User: What surface does the binder cover on this target, a cyanovirin-N family protein from leotiomyceta? The starting design is a 92-residue minibinder.

Target sequence: MTFYHTAEDIHIDDGHVLKARLQKADGEWEDAEIDLNNHIGNDNGNFVWDGENFSESAEDIHFALEGDGDVPVLRATLMDVEGNGQARDLNLGERISNQDGSFCYGEHSHSGID

Starting design: MVFRFELPGGLRLVFRVVPKENGLRLPFVLVAPNGRILPVRIKPKEVRREGNTYRYFLPIKTKDEKYASIKNLEIEVKVEGDKVTASARVLN

This is the structural model for those sequences.
Amino acid sequence: MTFYHTAEDIHIDDGHVLKARLQKADGEWEDAEIDLNNHIGNDNGNFVWDGENFSESAEDIHFALEGDGDVPVLRATLMDVEGNGQARDLNLGERISNQDGSFCYGEHSHSGID
Amino acid sequence: MVFRFELPGGLRLVFRVVPKENGLRLPFVLVAPNGRILPVRIKPKEVRREGNTYRYFLPIKTKDEKYASIKNLEIEVKVEGDKVTASARVLN
């Protein structure tokens, strides 16, 4: 399940740190962060999960909400191996979730979301 | 503008020079002979600026033994009006 519905003030700091306030199971809110450079890489100008350091080859990195406001998207222009910039999107909800007020990088993607 | 340099072991350094308010940003990839991008954990660090010349130090941290002899790169960028030139060399 995507973290969006239990998160506030979602943003990306320093081009690679996802930050938000996340709601805990008891209803209280907690500041949370996760370094996307530990989980996202660049494969010839494409985002890849289970990679690292995507931000080193990227420009214009930002967070956006899509799909009627319920798809948490990472956007960036990634260099390919020829040095050309490729505008790309990655649905963060595929692998990132809220686990009792903390970001969790999971091995599951939710199905049915493009 | 894209700059490309061949390195030992068939590696290629590919980078762009992007002007910023207080210097340059050098988004880059290191490309292995099989076409894959090697991850690098440290950004190029500006170590010197003399007039129009910027020098960067880029430590290469890889566990692949084929590239263990490449520990550090020096990148030099010279900006003269609209002209940008660059060089790169391996430091030991």

Model: It covers an acidic, asparagine-rich patch including target Asn42, Glu52, Glu56 and Glu59, beside the nonpolar Met79 and Val81. Binder Phe28 pairs backbones with target Glu56, binder Lys20 and Arg25 form salt bridges with target Glu59, and binder Val29 and Val31 rest on target Met79 and Val81. All structures and binding effects here are computed, and only experiments could confirm them.

User: What do the binder mutations R36P and R41K do?

Model: Predicted affinity holds steady. Pro36 gives up a glancing contact, while Lys41 hydrogen-bonds to target Asn38. Binder Val40 and Lys45 also gain polar contacts, without net benefit, so the starting sequence remains the working design.

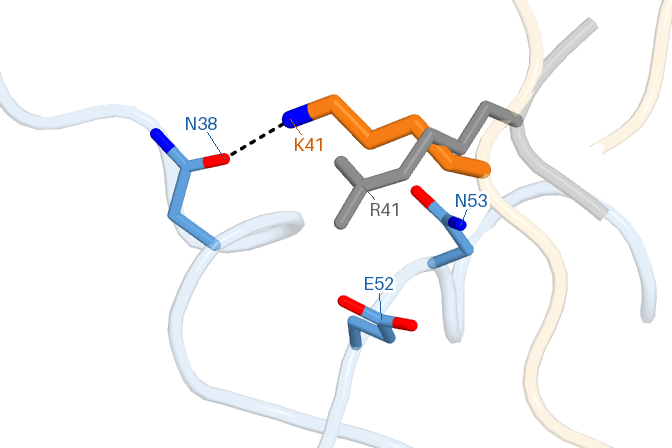
R41K near target Asn38, Glu52 and Asn53, with the old side chain gray, the new one orange and target residues blue. Here and below, any dashes link polar atoms that lie close in one sampled model; only those that persist from model to model count as bonds in the text.

User: What about V14L, F15Y, R25K and F28W?

Model: The modelled interface is about as good as before. Lys25 loses arginine's salt bridge to target Glu59, but binder Arg16 gains one. Trp28 keeps the backbone pairing and adds contacts with target Glu56, and Leu14 meets target Glu82. Gains may offset losses, and nothing is kept.

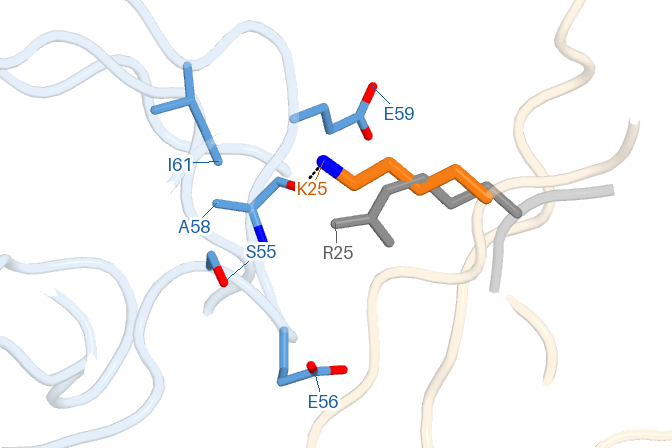
R25K beside target Ser55, Ala58 and Glu59.

User: And F28T with V31R?

Model: Predicted affinity falls, and the binder cannot be placed reliably. Both mutations replace hydrophobic strand residues with polar ones, perhaps disturbing the strand that lies against target Glu56 and Val81.

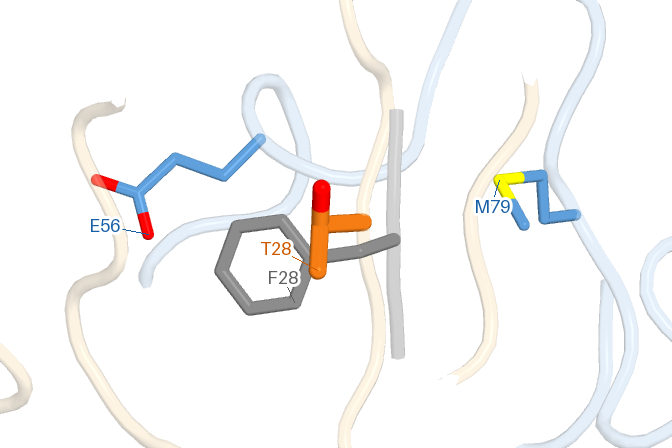
F28T with target Glu56 and Met79.

User: How do V14A, F28V, V29P and R41Y fare?

Model: The modelled interface deteriorates sharply, leaving no trustworthy binding arrangement. Pro29 is one suspect: proline lacks a backbone NH and could distort the strand over target Met79.

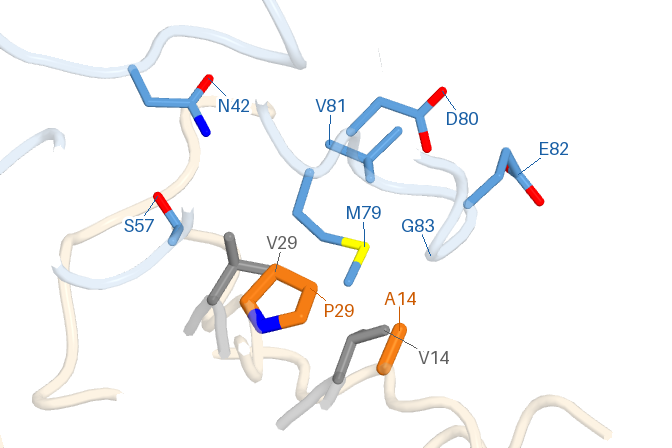
V29P and V14A near target Met79, Val81 and Glu82.

User: What happens with I37Q and P44S?

Model: Predicted affinity rises, and this variant becomes the working design. Ile37 rests against target Asn42 and Val81, whereas Gln37 hydrogen-bonds to the backbone of target Asn42 and Asn44, plausibly satisfying polar groups that a hydrocarbon cannot. Ser44 makes no lasting contact, but might reshape the loop, where binder Ile42 and Lys45 now engage target Glu56.

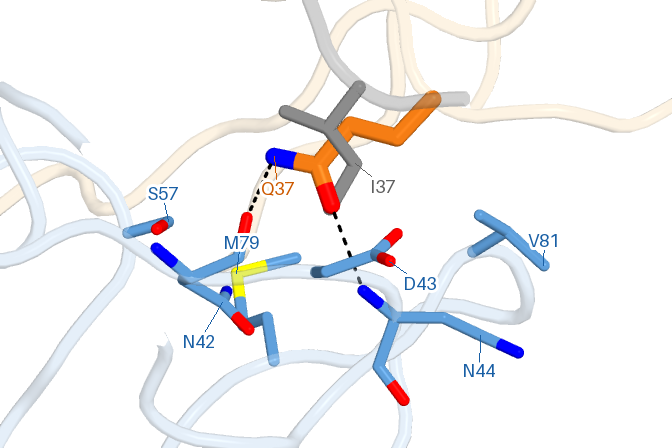
I37Q beside target Asn42, Asn44 and Val81.

User: And R41Q on that background?

Model: Predicted affinity is essentially level. Gln41 only brushes target Glu52, losing arginine's salt bridge, so that pair seems dispensable in this design. Arg41 stays.

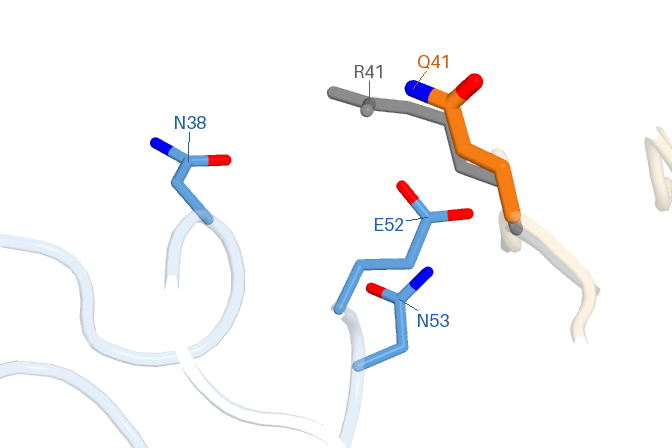
R41Q near target Glu52 and Asn53.

User: What do F5I, K20R, I42N and K43E do together?

Model: The modelled interface improves, and all four enter the working design. Binder Asn42 keeps isoleucine's contact with target Glu56 and adds a hydrogen bond to target Asn53. Arg20 preserves the salt bridge to target Glu59, while Ile5 and Glu43 make no persistent contact. The new hydrogen bond is a plausible contributor, though it is not tested alone.

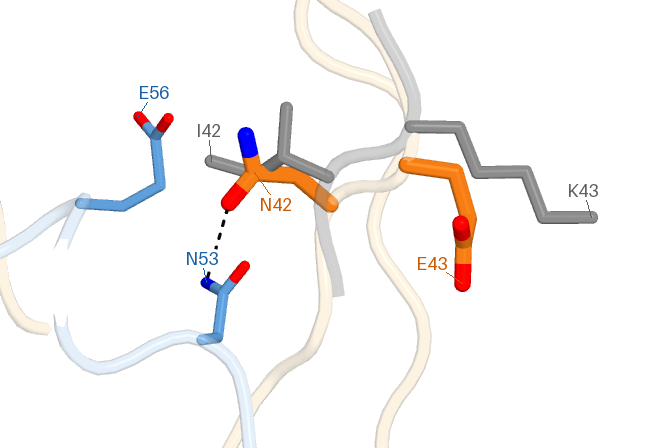
I42N and K43E with target Asn53 and Glu56.

User: How does K45I fare?

Model: Predicted affinity falls, so Lys45 stays. Its salt bridge with target Glu56 gives way to a faint touch from isoleucine, suggesting that this acidic spot favors a positive partner.

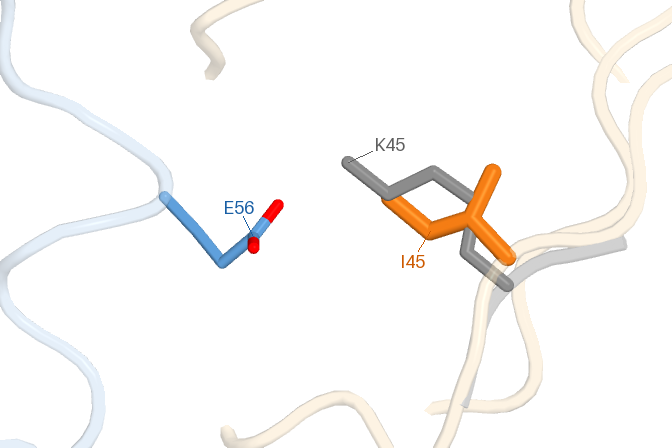
K45I beside target Glu56.

User: And Q37L?

Model: Predicted affinity falls steeply. Leu37 lies against target Asn42 and Val81 but cannot make glutamine's hydrogen bonds, and binder Arg41 loses its salt bridge to target Glu52. This single mutation suggests that nonpolar contact is a poor substitute for the amide.

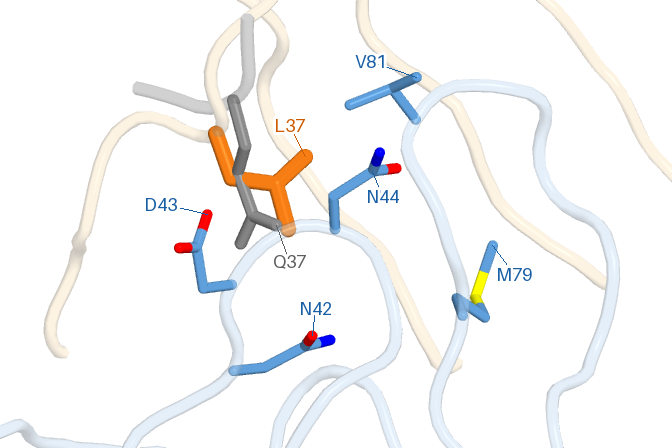
Q37L near target Asn42, Asn44 and Val81.

User: What about R4Y, R36Y, R41F and N42S?

Model: The modelled interface deteriorates greatly. Tyr4 still bonds to the backbone of target Glu82, and position 36 has little contact to lose. By now Arg41 engages target Asn37, Asn38, Glu52 and Asn53, yet Phe41 retains only packing on Asn53. The shorter Ser42 barely reaches target Asn53 and Glu56. These loop losses probably matter most.

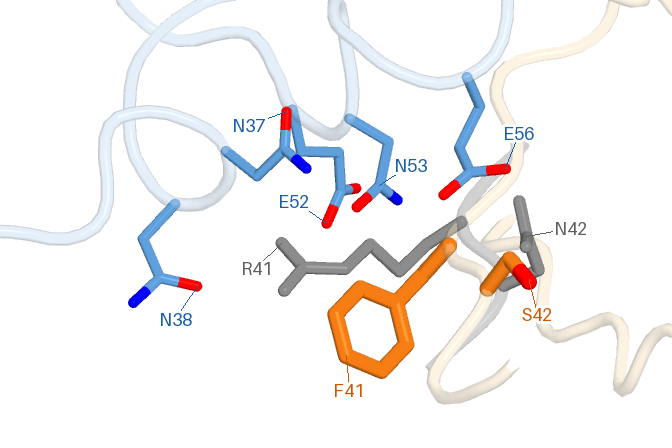
R41F and N42S among target Asn37, Asn38, Glu52, Asn53 and Glu56.

User: What does K61R do?

Model: Predicted affinity rises, and Arg61 joins the working design. Neither lysine nor arginine holds a contact with the target, so the contacts do not explain the gain.

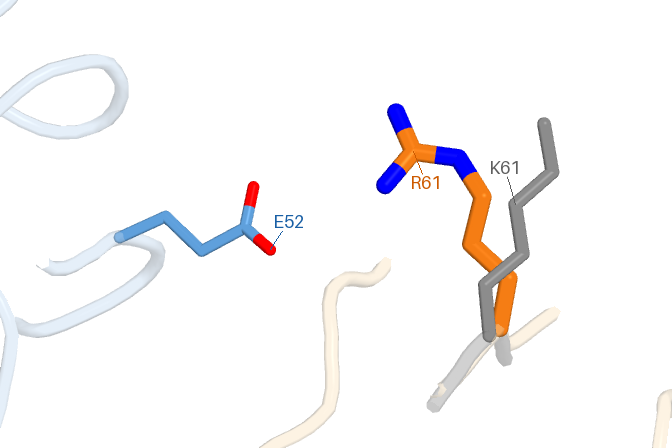
K61R with target Glu52.

User: And F15L?

Model: The modelled interface is effectively unchanged. Both side chains only graze target Met79, so the ring seems unimportant there. Phe15 stays.

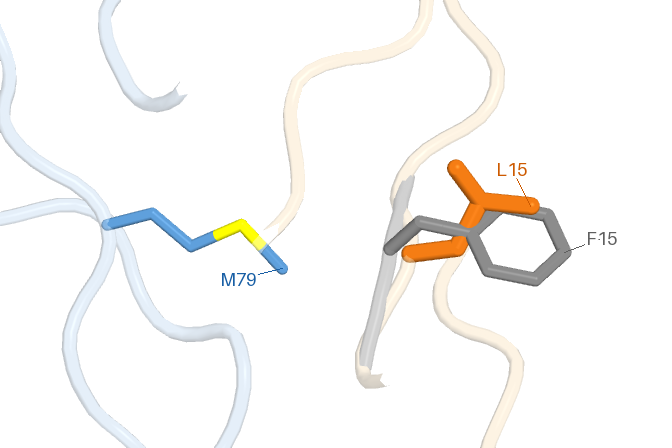
F15L near target Met79.

User: How about F15Y, F28L, V29A and Q37M?

Model: There is a large fall in predicted affinity. Leu28 keeps the backbone pairing, but Ala29 hardly reaches target Met79. Met37 replaces the hydrogen bonds to target Asn42 and Asn44 with packing, and binder Arg41 loses its hold on target Asn37 and Asn38. This resembles Q37L, although the other mutations may share the blame.

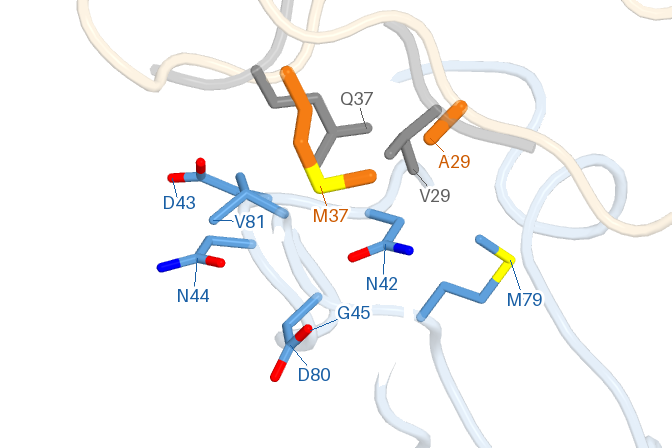
Q37M and V29A near target Asn42, Asn44, Met79 and Val81.

User: What comes of V29I, R36A, Q37V and V40Q?

Model: The modelled interface deteriorates badly, with no dependable placement of the binder. Val37 cannot offer glutamine's hydrogen bonds, and Gln40 alters the loop bound to target Asn53, but either explanation is tentative.

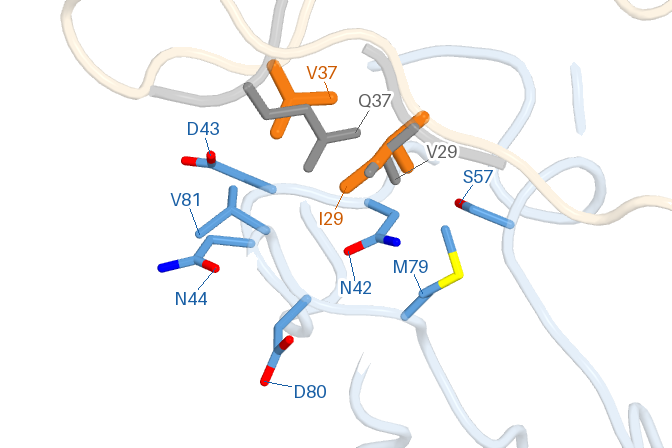
V29I and Q37V near target Asn42, Asn44, Met79 and Val81.

User: And P27E, Q37E, R41Q and R61S?

Model: Predicted affinity falls heavily, and the binder's position becomes uncertain. Adding acids and removing arginines could cause repulsion from this acidic surface. Glu37 also lacks glutamine's hydrogen-bond donor, and Glu27 replaces a proline nestled against target Ser57, Glu59 and Met79.

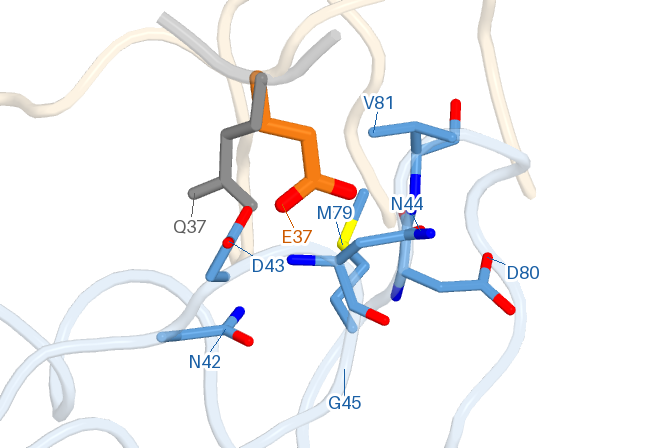
Q37E, with the variant laid onto the earlier design's pose, near target Asn42, Asn44 and Asp80.

User: What do L26R and V31I do?

Model: The modelled interface deteriorates severely, and no convincing complex emerges. Leu26 scarcely meets the target, so arginine might upset the binder's own packing, or Ile31 might crowd target Val81. The contacts cannot settle it.

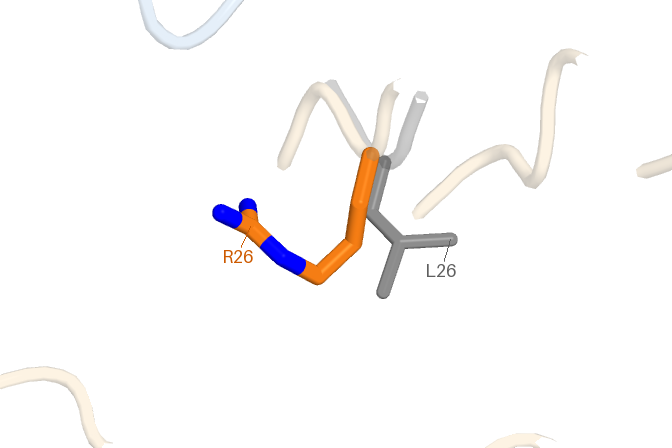
L26R, with no target residue close enough to be drawn.

User: And V40A?

Model: Predicted affinity falls a long way. Ala40 keeps the backbone hydrogen bond to target Asn53, but binder Asn42 loses its own, and binder Arg41 leaves target Asn37. Valine's bulk probably holds the loop in shape for its neighbors.

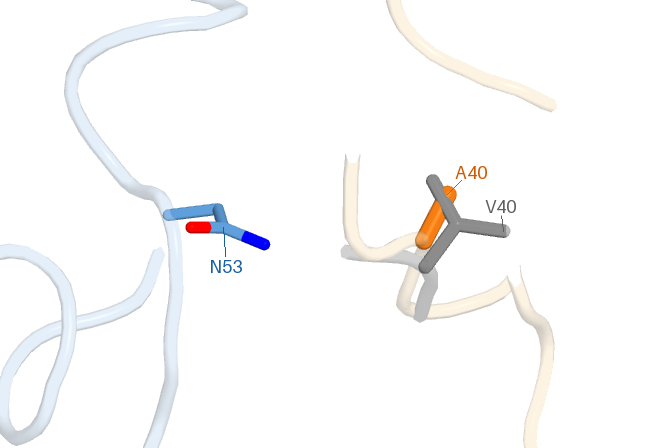
V40A beside target Asn53.

User: What about G35A with R41D?

Model: The modelled interface deteriorates substantially. Ala35, like glycine, merely skims target Val81. Asp41 gives up arginine's network and puts negative charge near target Glu52, while binder Asn42 loses target Asn53 and Glu56. Repulsion is a likely cause, though alanine could also strain the loop.

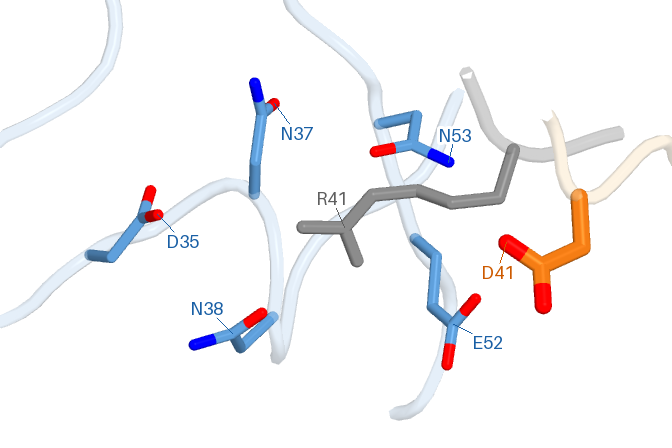
R41D near target Asn37, Asn38, Glu52 and Asn53.

User: And M1R with P19L?

Model: Predicted affinity barely moves. Neither position has a stable target contact before or after, and neither mutation is kept.

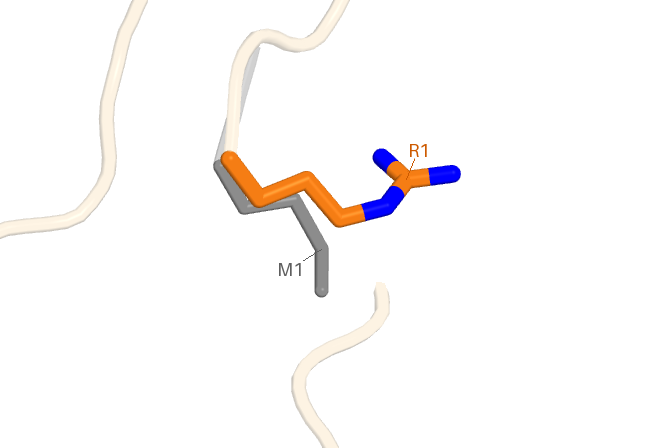
M1R, with no target residue close enough to be drawn.

User: Which design comes out best overall?

Model: It is the working design carrying F5I, K20R, I37Q, I42N, K43E, P44S and K61R. Its predicted affinity is far above the start's, and its interface is modelled with confidence.

Final design: MVFRIELPGGLRLVFRVVPRENGLRLPFVLVAPNGRQLPVRNESKEVRREGNTYRYFLPIRTKDEKYASIKNLEIEVKVEGDKVTASARVLN

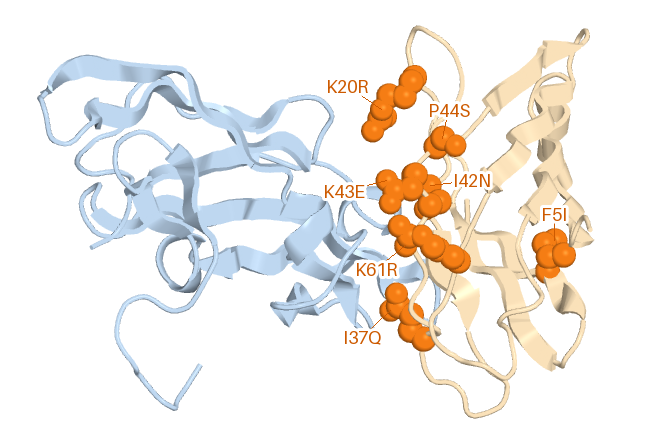
The final complex, with the target pale blue, the binder pale orange and side chains that differ from the start as orange spheres.

User: What does this target want from a binder?

Model: The predictions favor a polar loop on a well-shaped support. Binder Gln37 donates hydrogen bonds to the backbone of target Asn42 and Asn44, Val40 appears to brace the loop, and binder Asn42 bonds to target Asn53. Lys45 supplies positive charge for target Glu56, as Arg20 and Arg25 do for target Glu59. Binder Arg41 spans target Asn37, Asn38 and Glu52, although lysine and glutamine are tolerated in earlier backgrounds. Arg61 is favored for unclear reasons.

Alongside the loop, the predictions favor keeping binder Pro27, Val29 and Val31 over target Met79 and Val81, with an aromatic residue at 28 pairing backbones with target Glu56. That evidence is weaker, because these positions change only in combinations.

The clearest things to avoid are replacing Gln37 with a nonpolar residue, shrinking Val40 and removing the charge at 45. Acids facing the target's glutamates and proline within the contacting strand also look unfavorable.